# A Nanobody on the HicA Toxin: Reading an Interface Through Its Mutants

Target, toxin HicA from Eubacteriales (possibly one domain of it): MSTFIKFLLRLCRGPISNDISFDDMSRFLKSIGCSMRKKSGGSHRHFKHPDYEKTITLMENTAIRRYQINDVRELLEHLDMCPEEEE

Starting binder, a nanobody of 122 residues: QVQLQESGGGLVQAGGSLRLSCAASGNILFIYLAGWYRQAPGKEREFVAGIYFSGRTDYADSVKGRFTISRDNAKNTVYLQMNSLKPEDTAVYYCAVRALLYESPDSWNDYWGQGTQVTVSS

Folding the sequences together gives this model.
């Protein structure tokens, strides 16, 4: 199982982790087709997927928070990237 | 590099069944979407069936209820079970995948097989 798939499945299910870095999440979101924008001079980074209406907002150089992981999980489920699991 | 190897085509009488397989090999990180297309002589290539990594499936109206697509993610293999075959199902069947590779993890790429002939006689 590739490192990409392991990261993906971790986001799709299981307990929300507090050890996911901005860099890891940013790389993952770009891999699945998101583009990143800086709209201000602050640490906010906006990720947009062409097939999803909502914007994912992360904070550069900070740990990814629980609500942000939930936002990404919703995106992944919308894209049909989360398999039915857990037996 | 990704290589798609189709198998399972052939000649079958109307009402019969065939099972197509598509084995994907290469430096694959992730197959997001896999599917089957077909092209009969003198016609445009048309969508037959598709399956997402989630397991969600889509079918062309002409094959619903007769064809079933599935995938084995551990083997990077996609299957098409074709039942109740009709002469109008005669075509070259192409496997296609949308995937990420280790050497290009930021770029989706579409890959196609060389096709396998399915012939359904009356």
């Amino acid at each position: 199982m590739s490192t990409f798939i392991k990261f993906l499945l971790r986001l799709c299910r299981g307990p929300i982790s507090n050890d996911i870095s901005f860099d890891d999440m940013s790389r993952f979101l770009k891999s699945i087709g998101c583009s990143m924008r800086k709209k201000s001079g602050g640490s906010h980074r906006h990720f947009k997927h062409p097939d999803y209406e909502k914007t994912i907002t992360l904070m550069e150089n900070t740990a990814i928070r629980r609500y942000q992981i939930n936002d990404v999980r919703e995106l992944l489920e919308h894209l049909d990237m989360c398999p039915e699991e857990e037996e | 590099q990704v290589q798609l190897q189709e198998s399972g085509g052939g000649l079958v009488q109307a009402g019969g069944s065939l099972r197509l397989s598509c084995a994907a090999s290469g430096n694959i990180l992730f197959i997001y979407l896999a599917g089957w297309y077909r092209q009969a002589p003198g016609k445009e290539r048309e969508f037959v069936a598709g399956i997402y990594f989630s397991g969600r499936t889509d079918y062309a109206d002409s094959v619903k209820g007769r064809f079933t697509i599935s995938r084995d993610n551990a083997k990077n293999t996609v299957y098409l079970q074709m039942n109740s075959l009709k002469p109008e199902d005669t075509a070259v069947y192409y496997c296609a995948v949308r995937a990420l590779l280790y050497e290009s993890p930021d770029s989706w790429n579409d890959y196609w097989g060389q096709g396998t002939q399915v012939t359904v006689s009356s």

Both chains are numbered sequentially from their first residue, so the nanobody numbers follow no antibody scheme. HicA is the toxin half of a bacterial toxin–antitoxin pair. Every structure and outcome below was computed, not measured: these are in silico predictions, with binding judged by a model's own view of the interface.

The site on the target is a greasy patch with a polar rim. Phe4, Ile5 and Leu8 lie on one helix, Ser31 and Ile32 on another, and Leu79 at the end of a third, which runs into a loop carrying Asp80, Met81 and Pro83. Ser2 sits in the loop before the first helix.

In the starting model, CDR1 of the binder placed Leu29 on Phe4 and Phe30 across Phe4, Ile5, Leu8 and Met81, while the side chain of Tyr32 hydrogen-bonded to the backbone of Leu79. In CDR2, Phe53 covered Leu8, Met81 and Pro83; Tyr52, Ser54 and Arg56 gathered around Asp80, Arg56 through a salt bridge. In CDR3, Leu100 met Phe4 and Ser31, Pro105 made a backbone hydrogen bond to Ser31, and Trp108 lay on Ile32.

Each mutant below was built on the current lead, which at the outset was the starting binder.

## Phe30→Ile with Tyr32→Ile

With these two CDR1 replacements, the interface with the target was predicted to be less stable, and the starting binder remained the current lead. Phe30 had covered much of the greasy patch, and Tyr32 had joined a hydrogen bond to Leu79's backbone with contact on Met81. The model did not settle on a placement for the mutant, so its new contacts are unknown. Isoleucine is smaller than either aromatic residue and cannot hydrogen-bond through its side chain, which may explain the loss. The pair does not show which change mattered more.

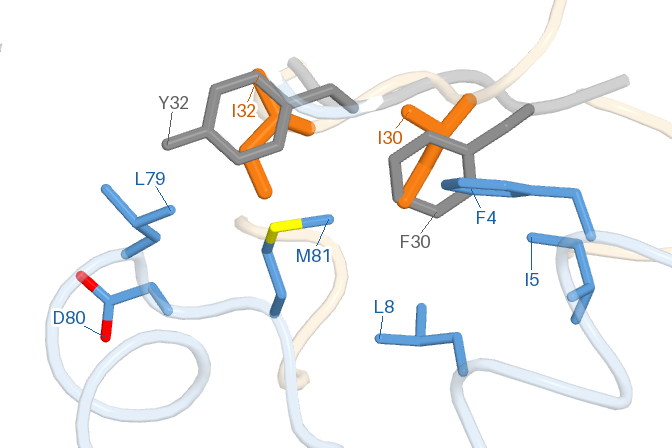
Close-up of Phe30→Ile and Tyr32→Ile, with the old side chains in gray, the new ones in orange, and target residues Phe4, Ile5, Leu8, Leu79, Asp80 and Met81 in blue. In every panel, a dashed line is a polar contact in that particular model; the description keeps to bonds found in a majority of the models.

## Ala34→Met

Introduced into the binder at the end of CDR1, this replacement gave an improved predicted affinity, and the mutant became the current lead. Neither the alanine nor the methionine made a steady contact with the target. The contacts therefore do not explain the gain; an indirect effect through the binder's own packing is possible, but nothing here demonstrates it.

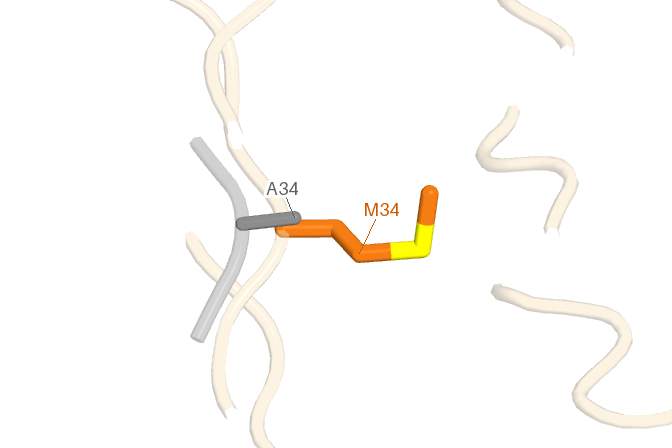
Close-up of Ala34→Met, where no target residue lies close enough to be drawn.

## Phe53→Tyr

This CDR2 replacement was modeled as leaving affinity for the target essentially unchanged, so the current lead stayed in place. Phe53 rested on Leu8 and Pro83 of the target, and Tyr53 did the same. The two side chains share an aromatic ring and differ by one hydroxyl, so the ring probably does the work here, with the hydroxyl adding little.

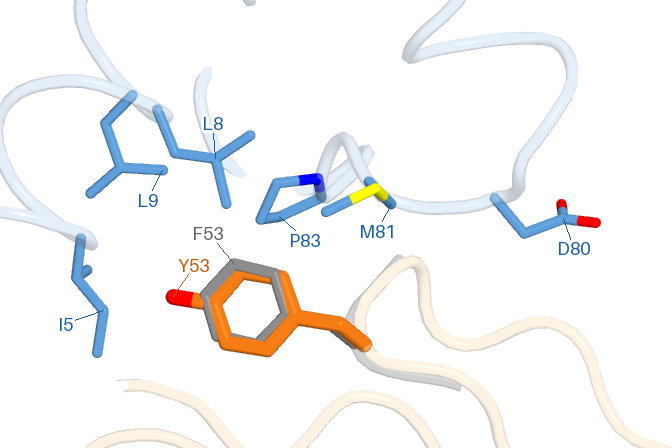
Close-up of Phe53→Tyr, with target residues Ile5, Leu8, Leu9, Asp80, Met81 and Pro83.

## Leu29→Ile with Tyr32→Leu

For this double CDR1 mutant, target binding was predicted to be enhanced, and it became the current lead. Ile29 kept what Leu29 had: contact with Phe4 and a backbone hydrogen bond to Ser2. Leu32 gave up the tyrosine's hydrogen bond to Leu79 and only grazed Leu79, Asp80 and Met81.

Elsewhere, Phe53 gained contact with Met81, and the Trp108 side chain gained a hydrogen bond to the backbone of Ile32, while Leu100 and Pro105 lost their contacts with Ser31. A greasy residue at position 32 may suit these largely nonpolar surroundings, but the two replacements came together and the credit cannot be divided.

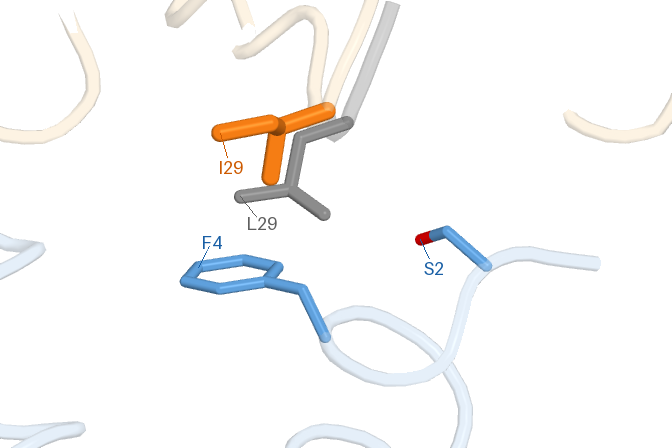
Close-up of the Leu29→Ile part of the double mutant, with target residues Ser2 and Phe4.

## Leu100→Met

With this CDR3 replacement, the complex was predicted to be about as tightly bound as before, and the current lead was kept. Leu100 sat against Phe4, and Met100 did too. The hydrogen bond from Trp108 to Ile32's backbone disappeared from the model without a clear penalty. Leucine and methionine are both nonpolar and similar in size, which probably accounts for the easy exchange.

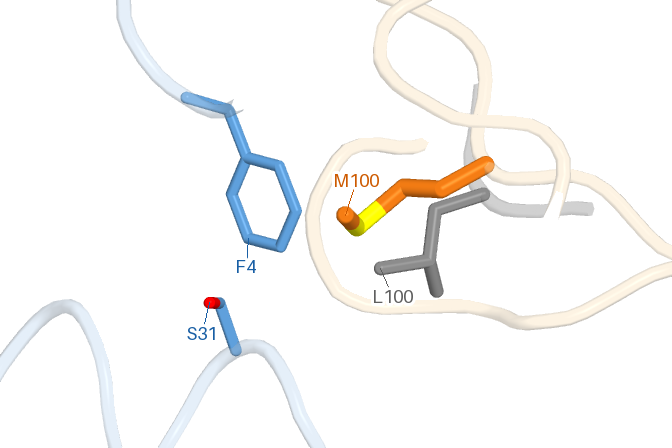
Close-up of Leu100→Met, with target residues Phe4 and Ser31.

## Ser54→Tyr

Put simply, this CDR2 replacement was predicted to make the binder stick to the target far less tightly, and it was not carried forward. Ser54 sat directly on Asp80, bonded to it through both backbone and side chain. The model found no dependable placement for the tyrosine mutant. Tyrosine also has a hydroxyl, but it is much larger than serine, and bulk is the likelier problem in so close a contact.

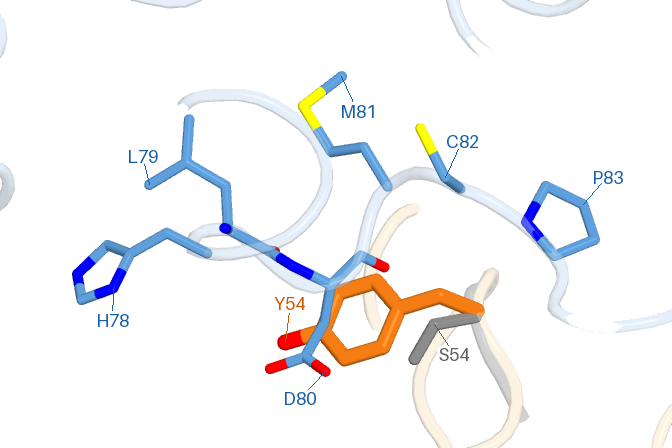
Close-up of Ser54→Tyr, the mutant laid onto the earlier design's pose, with target residues His78, Leu79, Asp80, Met81, Cys82 and Pro83.

## Ile29→Phe with Trp108→His

This pair, one replacement in CDR1 and one in CDR3, left an interface predicted to be far less stable, and the current lead stood. Ile29 had touched Phe4 and bonded through its backbone to Ser2; Trp108 had covered Ile32 and hydrogen-bonded to its backbone. No reliable arrangement emerged for the mutant. Histidine is smaller and more polar than tryptophan, so it may cover a greasy isoleucine poorly, but the pair alone cannot assign the blame.

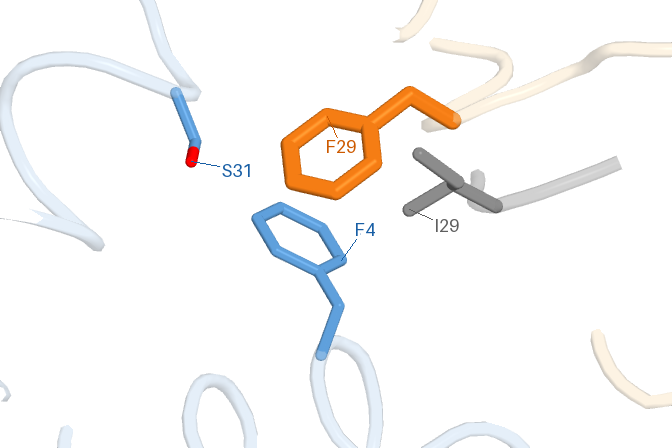
Close-up of the Ile29→Phe part of the double mutant, with target residues Phe4 and Ser31.

## Ile29→Gly

Introduced into CDR1, this replacement was predicted to conserve affinity, roughly matching the current lead without displacing it. Gly29 kept the backbone hydrogen bond to Ser2 but, having no side chain, lost the contact with Phe4. That contact therefore seems to contribute little to the predicted binding.

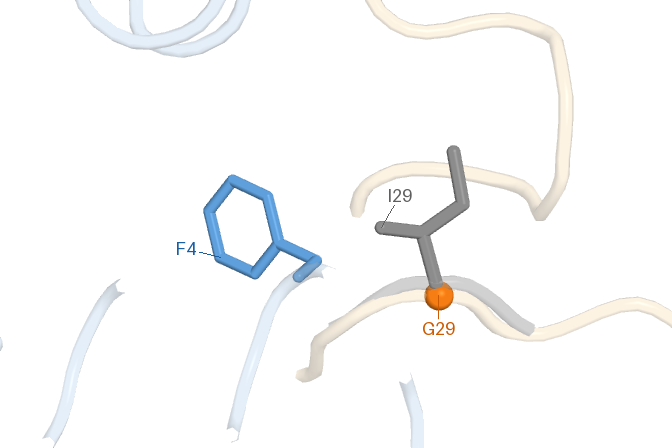
Close-up of Ile29→Gly, with target residue Phe4.

## Ile29→Phe

Modeled alone, this CDR1 replacement appeared to impair binding to the target, and the current lead was retained. Phe29 still met Phe4, but the backbone hydrogen bond to Ser2 was gone, as were the contacts of Phe30 with Ile5 and of Leu100 with Phe4. The larger ring may have disturbed its neighbors. The predicted loss was smaller than when Trp108→His accompanied it, a hint that Trp108 matters as well.

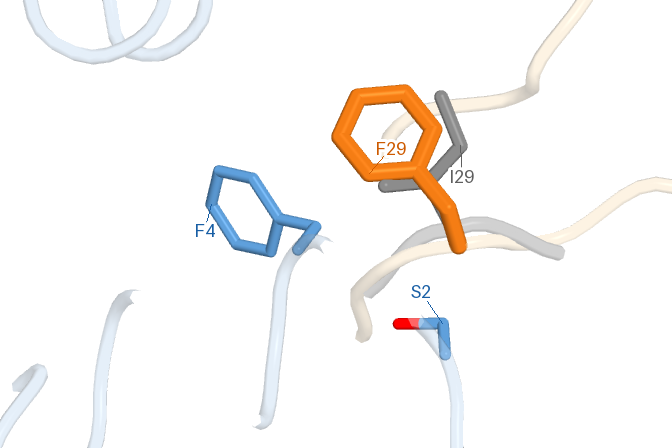
Close-up of Ile29→Phe, with target residues Ser2 and Phe4.

## Ser54→Lys

For this CDR2 mutant, target binding was predicted to be greatly diminished, and the current lead was unchanged. Lysine brings a positive charge towards the negative Asp80, which might look attractive on paper. The model nevertheless gave no trustworthy placement for it. As with tyrosine, the side chain is much larger than serine, and the added charge evidently did not make up for that.

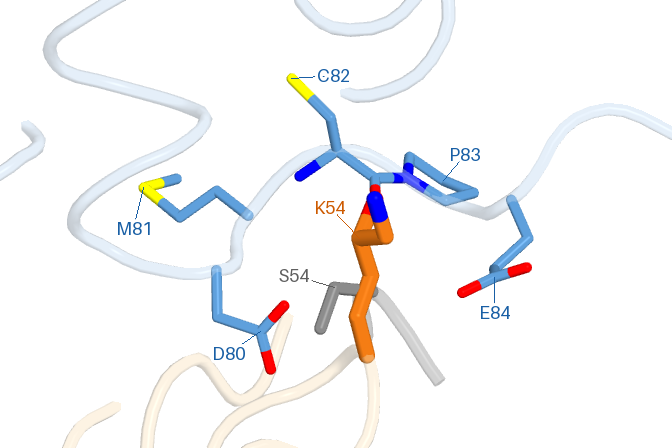
Close-up of Ser54→Lys, with target residues Asp80, Met81, Cys82, Pro83 and Glu84.

## Ser54→Phe with Arg56→Ile

With these two CDR2 replacements, the complex was predicted to be much more loosely bound, and the pair was dropped. Ser54 and Arg56 both served Asp80, the first by hydrogen bonds and the second by a salt bridge. The mutant had no settled pose. Phenylalanine is bulky, and neither new side chain can hydrogen-bond or carry a charge, so Asp80 probably lost its polar partners. How much each change cost is not resolved.

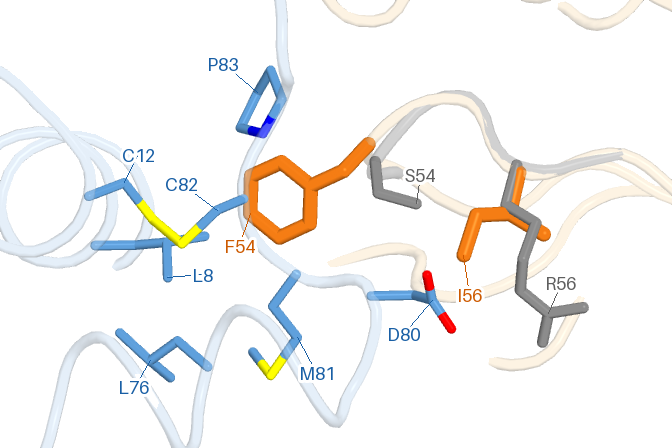
Close-up of Ser54→Phe and Arg56→Ile, the mutant laid onto the earlier design's pose, with target residues Leu8, Cys12, Leu76, Asp80, Met81, Cys82 and Pro83.

## Asp106→Gly

Put simply, this CDR3 replacement was predicted to make the binder stick to the target more tightly, and the mutant became the current lead. Asp106 had hovered at the edge of Lys30 and Ser31 without a firm contact. Gly106 formed a backbone-to-backbone hydrogen bond with Ser31. Leu100 also gained contact with Ile32, and Trp108 with Met81, while Ile29 lost its backbone bond to Ser2. Removing the side chain plausibly let the two backbones come together.

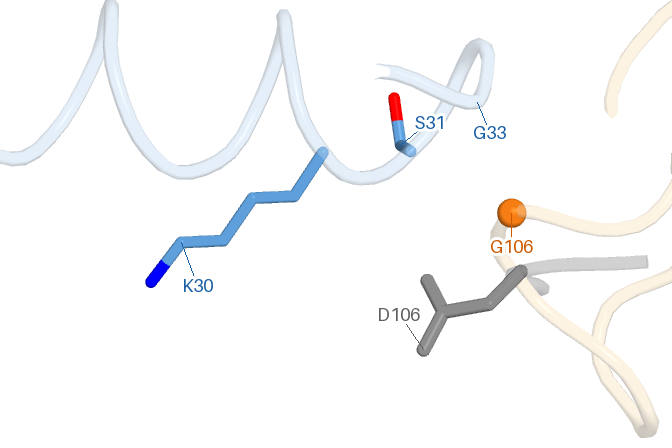
Close-up of Asp106→Gly, with target residues Lys30, Ser31 and Gly33.

## Gly106→Leu

After this replacement at the same CDR3 position, the interface was predicted to be less stable, and Gly106 was kept in the current lead. Leu106 lost the backbone hydrogen bond to Ser31 and merely skirted Lys30 and Ser31, while Leu100 lost its contact with Ile32. Leucine's bulk probably holds the backbones apart, much as aspartate's may have done.

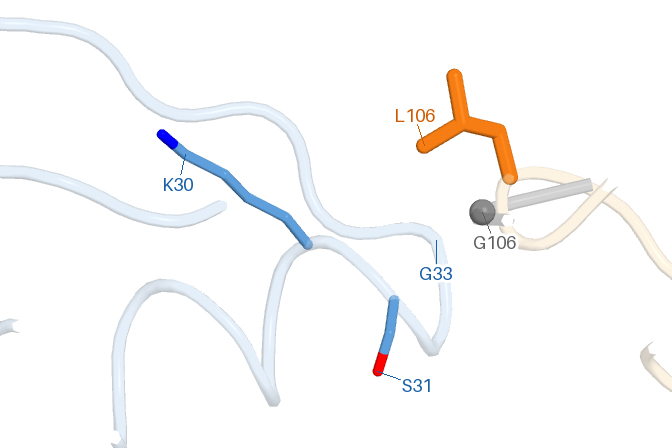
Close-up of Gly106→Leu, with target residues Lys30, Ser31 and Gly33.

## Ile29→Gln

Introduced into CDR1, this replacement gave a predicted affinity close to that of the current lead, which was retained. Ile29 now touched only Phe4, and Gln29 did likewise. Swapping a greasy side chain for a polar one made little difference, in keeping with a position that asks for little.

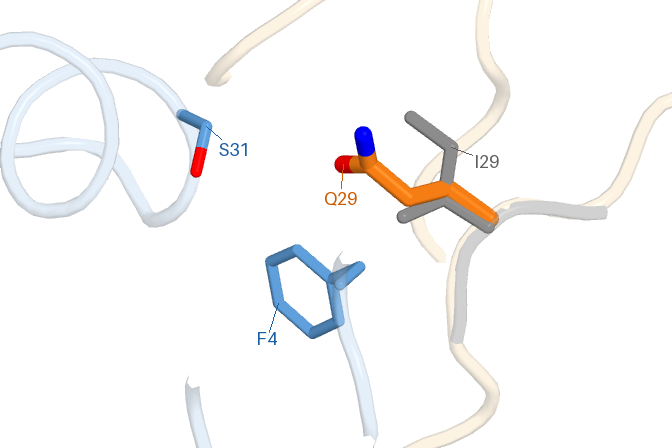
Close-up of Ile29→Gln, with target residues Phe4 and Ser31.

## Phe53→Gly

This CDR2 replacement appeared in the model to impair binding severely, and the current lead remained. Phe53 had rested on Leu8 and Pro83; Gly53 came only marginally near Asp80 and Pro83, and Leu100 also lost its contact with Phe4. Without a side chain, glycine probably leaves the greasy patch uncovered.

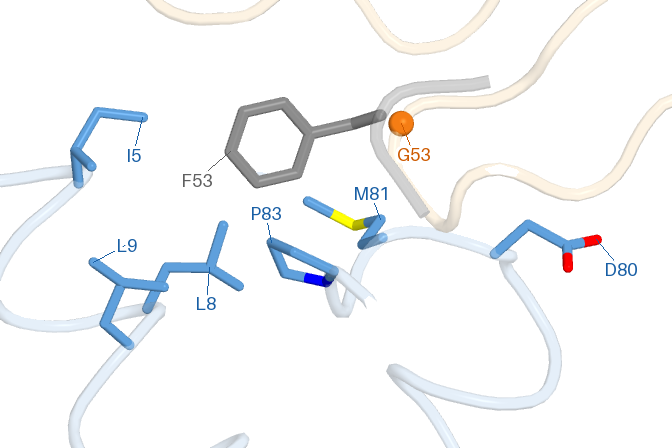
Close-up of Phe53→Gly, with target residues Ile5, Leu8, Leu9, Asp80, Met81 and Pro83.

## Tyr102→Phe

For this CDR3 mutant, target binding was predicted to be preserved, and the current lead did not change. Tyr102 had only brushed Ser2, and Phe102 made no steady contact at all. The lost hydroxyl was apparently doing little for the interface.

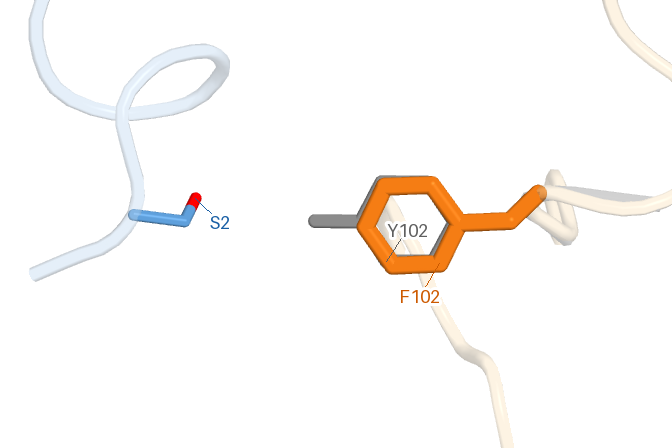
Close-up of Tyr102→Phe, with target residue Ser2.

## Tyr52→Arg

With this CDR2 replacement, the complex was predicted to be far more loosely bound, so Tyr52 stayed in the current lead. Arg52 did gain a salt bridge with Asp80. In exchange, Ser54's backbone bond moved from Asp80 to Glu84, Arg56 lost its packing against Asp80, and Leu100 lost Phe4. Asp80 already had a charged partner in Arg56, and a second arginine may have crowded the arrangement more than it helped.

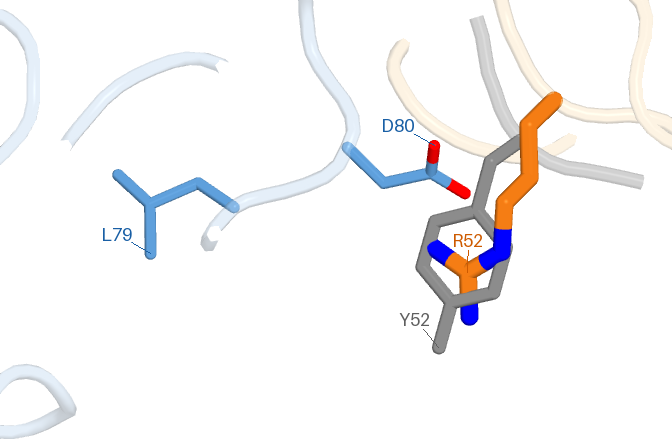
Close-up of Tyr52→Arg, with target residues Leu79 and Asp80.

## Ser54→Tyr, on the Gly106 background

Put simply, this CDR2 replacement was again predicted to make the binder hold the target far less tightly, and the current lead was kept. This time the model placed the side chain: Tyr54 hydrogen-bonded to Asp80's backbone and lay on Cys82 and Pro83, while Phe53 gained Leu9. But Phe53 lost Pro83, and Arg56 lost both its packing and its salt bridge with Asp80. The bulky ring probably displaced its neighbors.

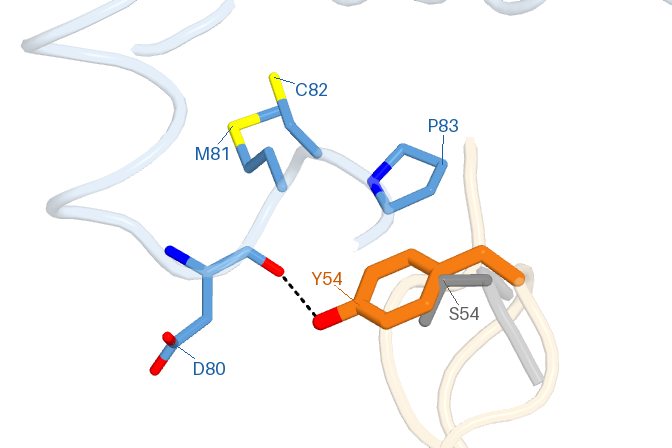
Close-up of Ser54→Tyr, the old binder laid onto the new pose, with target residues Asp80, Met81, Cys82 and Pro83.

## The best design

The overall best was the lead carrying Leu29→Ile, Tyr32→Leu, Ala34→Met and Asp106→Gly, with predicted binding far better than that of the starting binder.

Final binder: QVQLQESGGGLVQAGGSLRLSCAASGNIIFILLMGWYRQAPGKEREFVAGIYFSGRTDYADSVKGRFTISRDNAKNTVYLQMNSLKPEDTAVYYCAVRALLYESPGSWNDYWGQGTQVTVSS

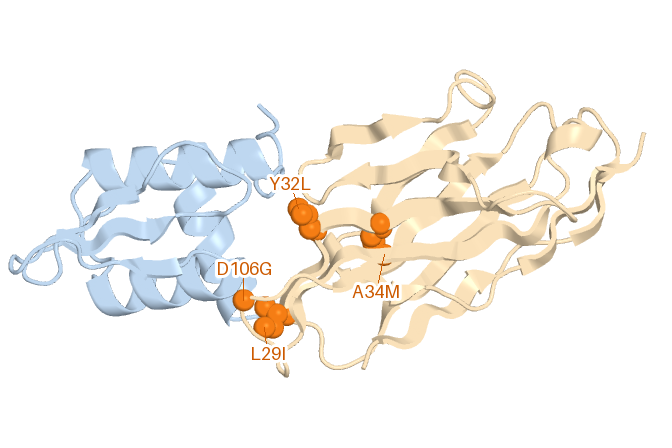
The whole final complex, with the target in pale blue, the binder in pale orange, and the side chains that differ from the start as orange spheres.

## What this target wants from a binder

The predictions favor a broad aromatic side chain at binder position 53, over the target's Leu8 and Pro83: phenylalanine and tyrosine served equally, and glycine failed badly. Phe30 spans the same patch and is probably worth keeping, though it was tested only alongside Tyr32. Position 100 accepts leucine or methionine against Phe4.

Asp80 is the polar anchor. The predictions favor a small serine at position 54, since every larger residue tried there did much worse, whether aromatic or charged. They also favor tyrosine over arginine at position 52. Arg56 supplies the salt bridge, but its own value was never isolated.

Near Ser31, position 106 favors glycine, which allows a bond between backbones; aspartate and leucine both fared worse. Trp108 covers Ile32 and appears valuable, though it was tested only in a pair. Position 29 tolerates isoleucine, glycine or glutamine but not phenylalanine. Leucine at 32 came with a gain shared with position 29, and methionine at 34 helped for reasons the contacts do not show.

What the predictions advise against is bulk at 54 or 106, a bare backbone at 53, and a second positive charge crowding Asp80.